Biochemist: The target is the tail terminator from Curtobacterium: MNVYGQWPNVERLLLTYLKQETGVTVYTETPSNLETRVPAVVVERIPGGFGEDYEKTFVVDVTAFAATRGAVWDLVQKLEVAMVRCPLFDEVREPDSFGMVAYSNPALRRAVGTYELDARPQ

The starting binder is a nanobody, numbered sequentially along its chain: EVQLVESGGGLVQPGRSLTLSCAASGFTVSNSVLGWYRQAPGKQRELVAAISGLLTYYADSVKGRFTISRDNAKNSIYLQMNSLRPEDTALYYCARIDYGGEGEYLVWGQGTQVTVSS

Co-folded model of the target and the binder:
């Protein structure tokens, strides 16, 4: 069936799951006034890994934002556990570990991890 | 106007089954993320099960006993609850789960009471 028609809903369910497991607000795009909203998680679907049928590999960036490097890594630990245990997908792969990525606002720190997700109809 | 109306709650004995229904109006369930939440007295509202397209999620405490399903023709979702336990006693809510610039927000029904006792 048409998995593309279902992708926004799958993304929302992942966000709901991550909010449940981490206890912080999860966004689909970097919000305005982010410095007042940290710690926060942003999940963004990026190009890559599509199949042609309802069984798809999706690629997402998961970004942890916080005011300090230590707070970022605390949030990353929660995210890594949550993604490993995530029941929503057939397989969750992390090609590389989370890495610190420079951000234009010096009041904030971020780390980004990229995940490959094998969605199936279940 | 978006509305969610739960039904099917009641008093049941441990080990028995119950089916909750949630009729939606003002939006199409097939294009939505919906869930069942429950709130026991003195506790926070917790997610029990959710459905998004073909994917389902269950809290560990209910996995294997509860099944969420969707009927697009009736614009409704259901929660089949088997092997009920006293700790399942709670007010059960149907919710549409949305996201906006402020993160997650939920549109709630009024709830239906499930009481499991001998």
């Amino acid at each position: 069936m048409n998995v593309y028609g279902q992708w926004p809903n799958v993304e929302r369910l992942l966000l709901t799951y991550l909010k449940q497991e981490t206890g912080v607000t999860v966004y689909t795009e970097t919000p305005s006034n982010l410095e007042t909203r940290v710690p926060a998680v942003v999940v963004e679907r990026i190009p890559g890994g599509f199949g042609e049928d309802y069984e798809k590999t999706f690629v997402v960036d998961v970004t942890a934002f916080a005011a300090t490097r230590g707070a970022v890594w605390d949030l990353v630990q929660k995210l890594e556990v949550a993604m490993v245990r995530c029941p929503l997908f057939d397989e969750v792969r992390e090609p590389d570990s989370f890495g610190m990525v420079a951000y234009s606002n010096p009041a904030l720190r971020r780390a980004v991890g990229t995940y490959e997700l094998d969605a199936r109809p279940q | 106007e978006v509305q969610l109306v739960e039904s099917g709650g009641g008093l049941v004995q441990p080990g028995r089954s119950l089916t909750l229904s949630c009729a939606a109006s003002g939006f199409t369930v097939s294009n939505s993320v919906l869930g069942w939440y429950r709130q026991a007295p003195g506790k926070q509202r917790e997610l029990v099960a959710a459905i998004s397209g073909l994917l389902t999620y269950y809290a560990d405490s209910v996995k294997g006993r509860f099944t969420i399903s969707r009927d697009n023709a009736k614009n409704s979702i259901y929660l089949q609850m088997n092997s009920l336990r006293p700790e399942d006693t709670a007010l059960y809510y149907c919710a549409r789960i949305d996201y906006g610039g402020e993160g997650e927000y939920l549109v709630w029904g009024q709830g239906t009471q499930v009481t499991v006792s001998s």

All structures and binding effects here are computed predictions, not laboratory measurements.

The first step makes E102M and E104W in the binder's CDR3, where neither glutamate has reliable contacts to start with. Does the pair impair binding?

Structural biologist: Yes, predicted binding is impaired. Two negative charges give way to hydrophobic side chains, but neither design docks convincingly, so the cause is unclear.

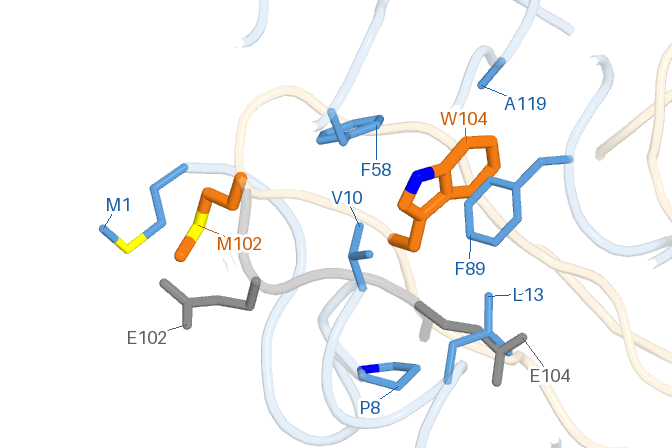
E102M and E104W near target Val10, Leu13 and Phe89, with the old binder overlaid on the new pose, old side chains gray, new ones orange and target residues blue. Throughout, dashed lines are the polar contacts of just the one model drawn; the description keeps to bonds found in a majority of the models.

Biochemist: Back on the starting binder, will I97Y with E102R, both in CDR3, let it engage the target more strongly?

Structural biologist: No, less strongly, by the prediction. With an added ring and a reversed charge, its placement stays uncertain.

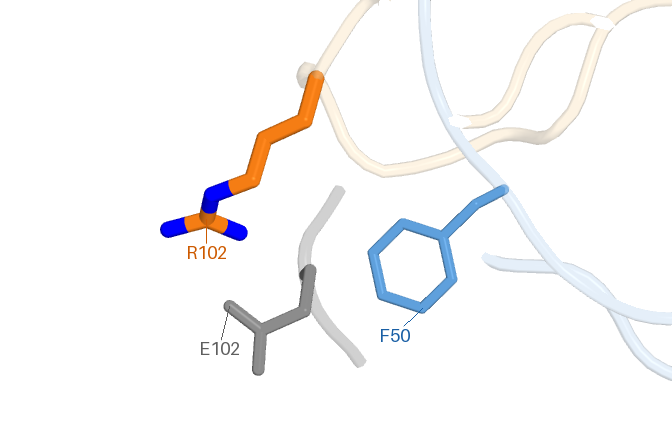
E102R in overlay near target Phe50.

Biochemist: Do I97E and D98E, in the same loop, make it a weaker binder?

Structural biologist: Yes, it is predicted to be weaker. The loop gains one acid and lengthens another, with no trustworthy contacts to explain the result.

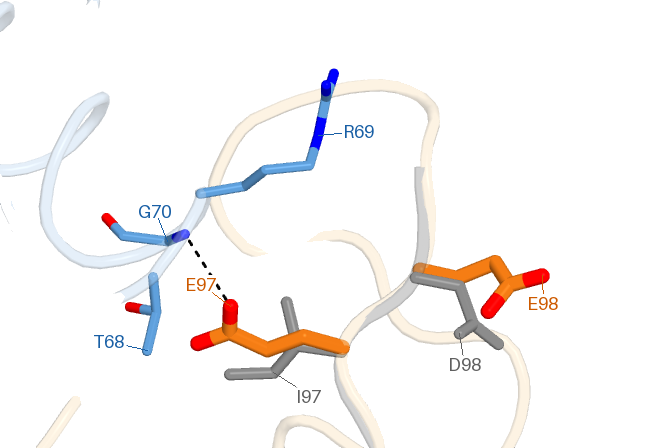
I97E and D98E in overlay near target Thr68, Arg69 and Gly70.

Biochemist: Is the binder improved by G103D, also in CDR3?

Structural biologist: It appears not; computed binding worsens. Aspartate adds charge and restricts the backbone, but the complex is too uncertain to blame either.

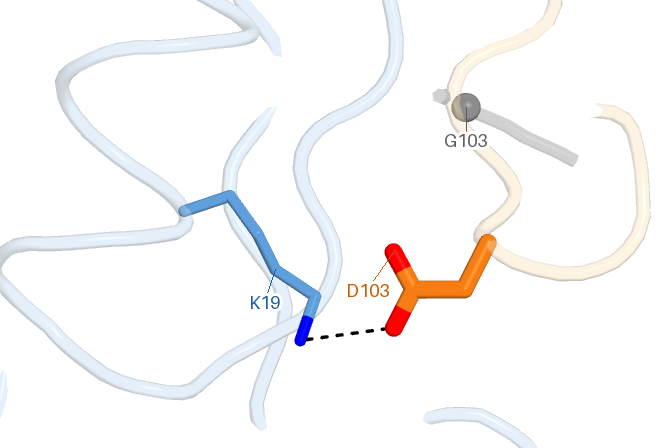
G103D in overlay near target Lys19.

Biochemist: True or false: G53Q with T56K, in CDR2, strengthens binding.

Structural biologist: False; modelled binding gets weaker, still without a dependable arrangement to interpret. The starting sequence remains the baseline.

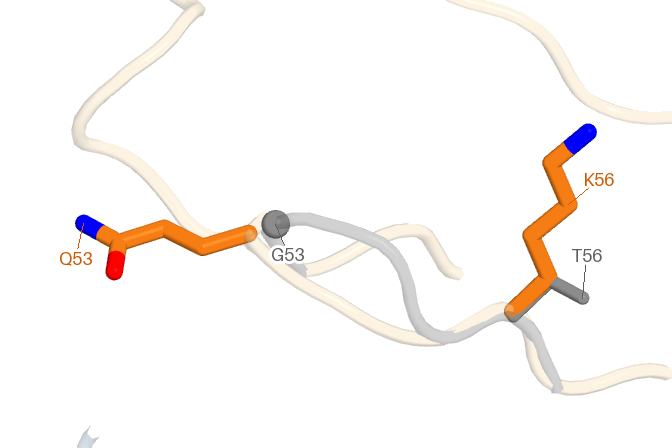
G53Q and T56K in overlay, with no target residue close enough to draw.

Biochemist: Binder Leu54, in CDR2, likewise has no established partner. Does L54Q impair binding?

Structural biologist: No, it greatly improves predicted binding, and the binder now takes a defined position. Gln54 only brushes target Gln6 and Gln122, so its contacts hardly explain a gain this large. Perhaps a polar amide suits this edge of the interface better than a greasy side chain. This variant becomes the baseline.

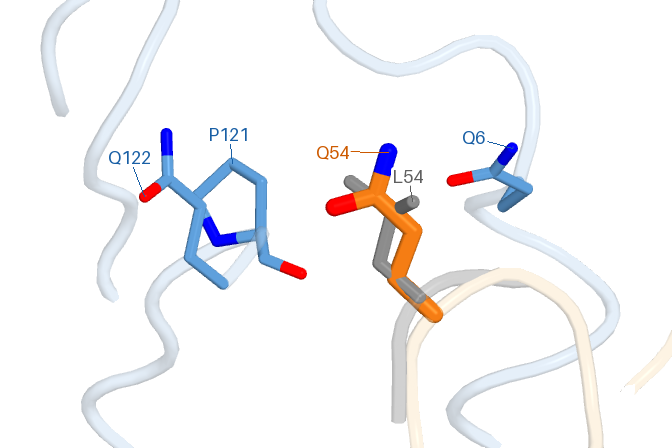
L54Q with target Gln6, Pro121 and Gln122.

Biochemist: Next door, binder Leu55 rests against target Val10. Will L55A let the binder engage more strongly?

Structural biologist: No, far less strongly in the prediction, and the docking becomes unreliable. Alanine is probably too short to cover that hydrophobic spot on the target helix. Leu55 stays.

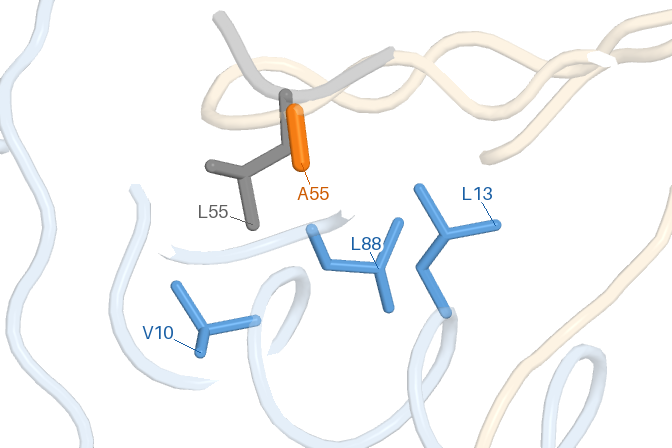
L55A laid onto the baseline pose, with target Val10, Leu13 and Leu88.

Biochemist: Binder Tyr57, in CDR2, lies against target Tyr17 and Pro87. Binder Tyr99, in CDR3, contacts target Arg12 and Leu15 and hydrogen-bonds to Thr16 and the Arg12 backbone. Do Y57F and Y99H make a weaker binder?

Structural biologist: Yes, a much weaker one is predicted, with no clear placement. Histidine may be too short to reproduce the bonds of Tyr99, but position 57 loses its hydroxyl at the same time, so the effects cannot be separated.

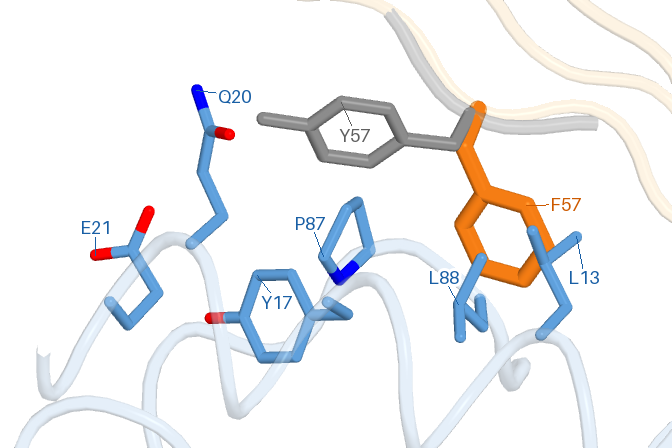
Y57F laid onto the baseline pose, with target Tyr17, Pro87 and Leu88.

Biochemist: Binder Ile97 just grazes target Thr16. Is the baseline improved by I97Y alone?

Structural biologist: It appears not; computed binding worsens sharply and the complex becomes uncertain. The ring may crowd the target helix or disturb the shape of CDR3.

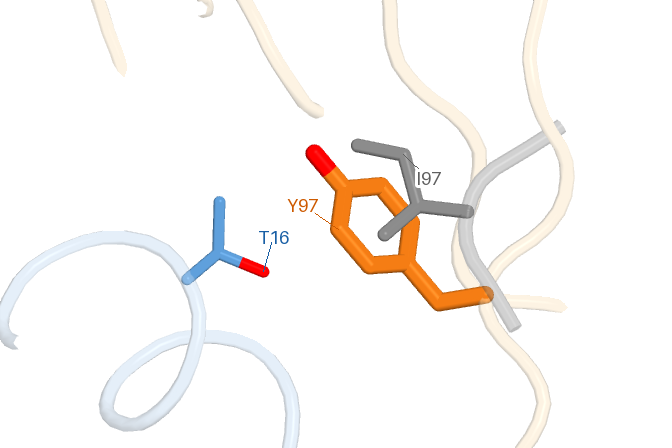
I97Y with target Thr16.

Biochemist: Binder Gly53 lightly touches target Gln6 and Asn9. True or false: G53L strengthens binding.

Structural biologist: False; predicted binding gets much weaker, and no reliable contacts emerge. This turn may need glycine's small size or backbone freedom. The earlier loss with G53Q fits that idea, although T56K accompanies it.

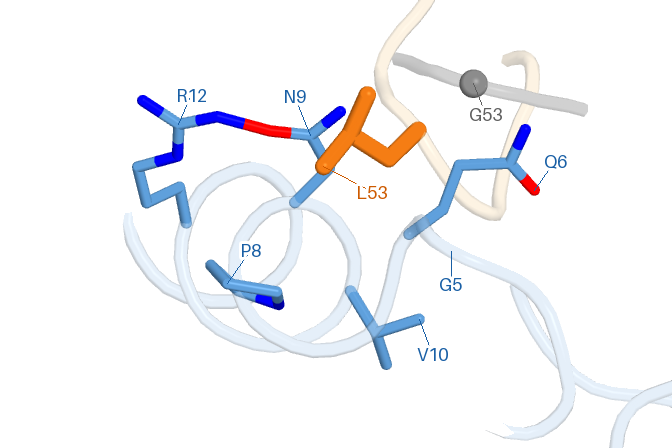
G53L laid onto the baseline pose, with target Gln6, Pro8 and Asn9.

Biochemist: Binder Val33, in CDR1, leans on target Arg12, while binder Tyr57 still meets target Tyr17 and Pro87. Do V33L and Y57I impair binding?

Structural biologist: No, they improve modelled binding. Leu33 reaches target Leu13 as well as Arg12, and Ile57 nestles among target Leu13, Thr16, Tyr17 and Leu88. Binder Leu47 gains contact with target Gln20, while binder Glu104 loses a hydrogen bond to target Thr16. Aliphatic side chains seem to fit the patch around Leu13 well, though neither substitution can be credited alone. Both join the baseline.

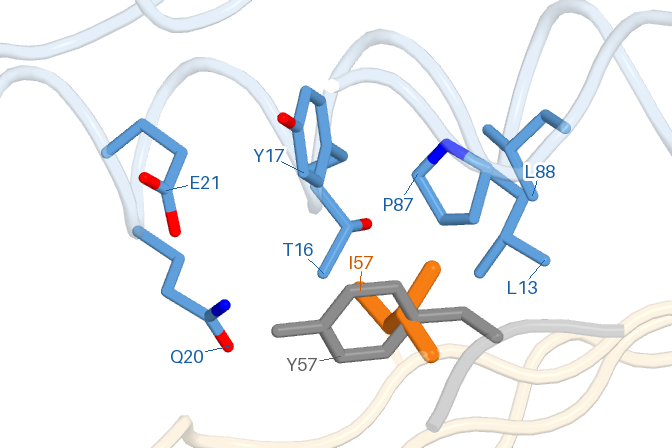
Y57I with target Leu13, Thr16, Tyr17 and Leu88.

Biochemist: In this baseline, binder Ile97 still only skims target Thr16. Will I97Y let the binder engage more strongly here?

Structural biologist: No, far less strongly, as predicted before, and again without a settled position. The repeat suggests that even a residue making little contact can have little room to grow.

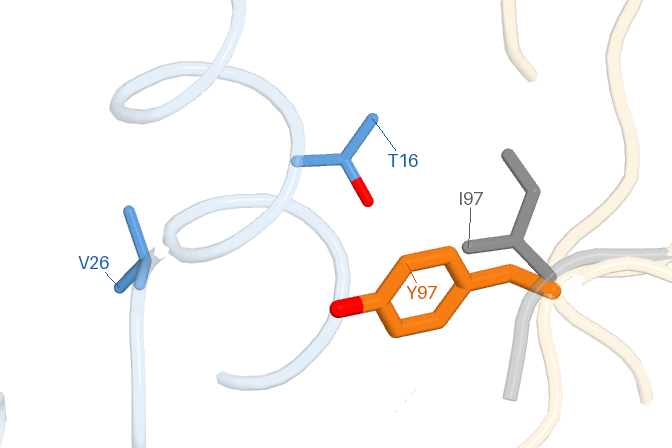
I97Y laid onto the baseline pose, with target Thr16 and Val26.

Biochemist: Binder Leu55 still covers target Val10. Does L55G make this a weaker binder?

Structural biologist: Yes, far weaker in the prediction. Gly55 makes only glancing contact with target Leu88. Binder Leu33 picks up target Thr16, and binder Gln54 picks up target Pro8 and Leu13. However, binder Ile57 leaves Leu13, and hydrogen bonds vanish from binder Ser52 to target Asn9 and from binder Tyr99 to the Thr16 backbone. Together with L55A, this suggests that leucine's bulk keeps the loops properly seated.

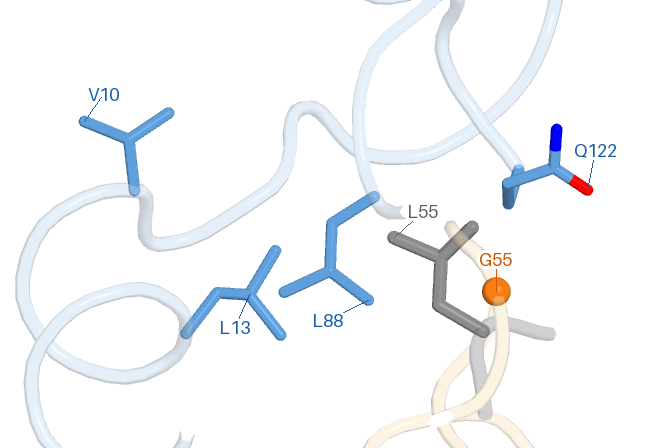
L55G with target Val10, Leu13 and Leu88.

Biochemist: Binder Asp98 has no consistent target partner, while Tyr99 touches target Leu15 and hydrogen-bonds to Thr16, including its backbone. Is the binder improved by D98G with Y99I?

Structural biologist: It appears not; expected binding falls steeply and the placement becomes doubtful. Isoleucine has no hydroxyl for those bonds, and glycine may loosen the loop. Both steps replacing Tyr99 fare badly, but neither isolates it.

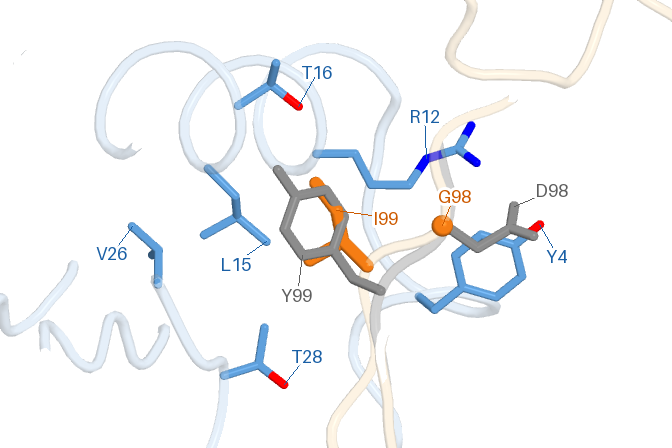
D98G and Y99I laid onto the baseline pose, with target Arg12, Leu15 and Thr16.

Biochemist: Binder Gly101, in CDR3, is just within reach of target Tyr27, Glu29 and Pro31. True or false: G101Q strengthens binding.

Structural biologist: True, predicted binding improves. Gln101 itself only brushes Tyr27 and Pro31. Elsewhere, binder Ser52 gains a hydrogen bond to target Arg12 and binder Leu55 settles against target Asn9 and Leu13, while binder Ile57 parts from target Thr16. The benefit may be indirect, through a shift in how the binder sits. G101Q enters the baseline.

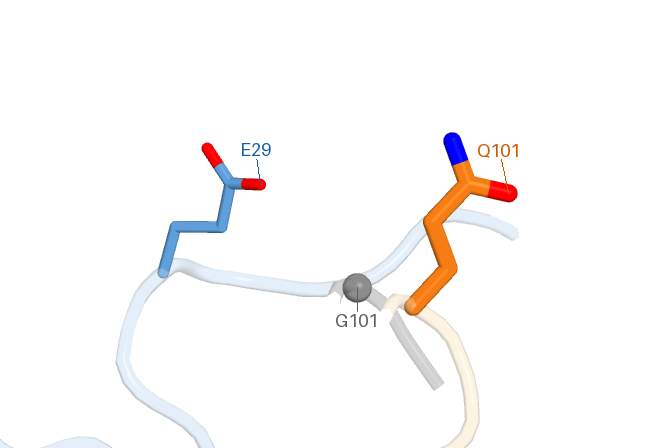
G101Q with target Glu29.

Biochemist: Nearby, binder Gly103 grazes target Thr25, Val26 and Tyr27. Does G103Q impair binding?

Structural biologist: Yes, computed binding is badly impaired. Gln103 keeps only a faint touch on Tyr27, too small a change to explain the loss. Since aspartate also does worse here, the loop may need glycine's flexibility or compactness.

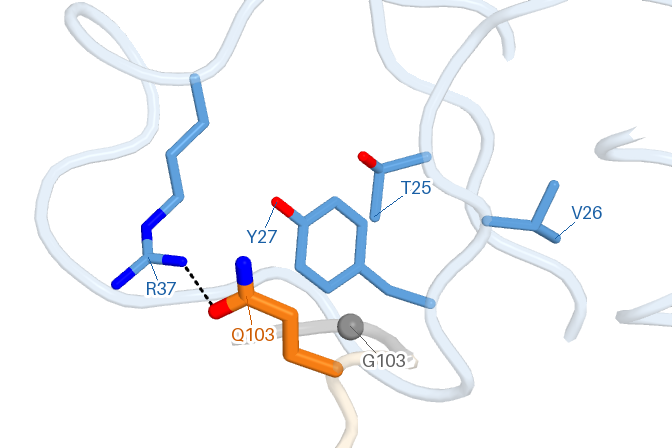
G103Q with target Thr25, Val26, Tyr27 and Arg37.

Biochemist: Binder Ser52, in CDR2, hydrogen-bonds to target Asn9 and Arg12 and sits against Asn9 and Leu13. Will S52D let the binder engage more strongly?

Structural biologist: No, less strongly, according to the prediction. Asp52 forms a salt bridge with Arg12 and touches Leu13, but loses Asn9, as does binder Leu55. Binder Leu47 gives up target Thr16 and its backbone hydrogen bond to target Gln20. Gains elsewhere, including backbone bonds from binder Gln54 to target Gln122 and binder Tyr58 to Gln20, do not compensate. A small neutral hydroxyl probably fits here better than a charge, which is costly to strip of water. Ser52 stays.

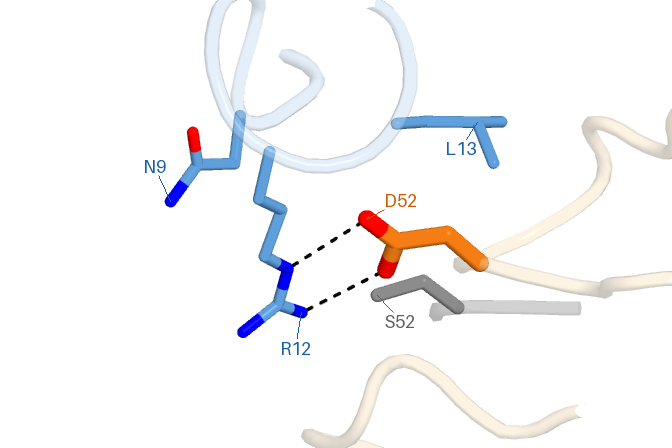
S52D with target Asn9, Arg12 and Leu13.

Biochemist: Which variant ranks highest overall?

Structural biologist: The one carrying V33L, L54Q, Y57I and G101Q, which has a confidently modelled interface and is predicted to bind far better than the start: EVQLVESGGGLVQPGRSLTLSCAASGFTVSNSLLGWYRQAPGKQRELVAAISGQLTIYADSVKGRFTISRDNAKNSIYLQMNSLRPEDTALYYCARIDYGQEGEYLVWGQGTQVTVSS

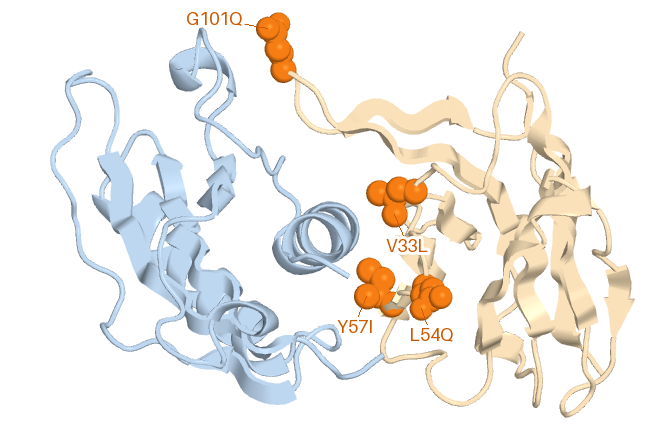
The whole complex, with the target pale blue, the binder pale orange and the V33L, L54Q, Y57I and G101Q side chains as orange spheres.

Biochemist: What does this target want from a binder?

Structural biologist: The predictions favor aliphatic side chains gathered around target Leu13, on a helix. Binder Leu33, Leu55 and Ile57 all meet it, with Leu55 also covering target Asn9 and Val10, and Ile57 reaching target Tyr17, Pro87 and Leu88. Leu47, in the binder's framework, extends the contact to target Thr16 and Gln20.

Hydroxyl-bearing residues supply hydrogen bonds along that helix: binder Ser52 to target Asn9 and Arg12, and binder Tyr99 to target Thr16. Around them, binder Asp60, Glu102 and Glu104 form salt bridges with target Arg85, Arg37 and Lys19, respectively, though no step tests those acids singly. At the margins, glutamine is favored over leucine at binder position 54 and over glycine at 101.

On the binder, the predictions argue against shortening Leu55, enlarging Gly53 or Gly103, and putting tyrosine at 97 or aspartate at 52, even with a target arginine close by. Less certainly, they also argue against replacing Tyr99.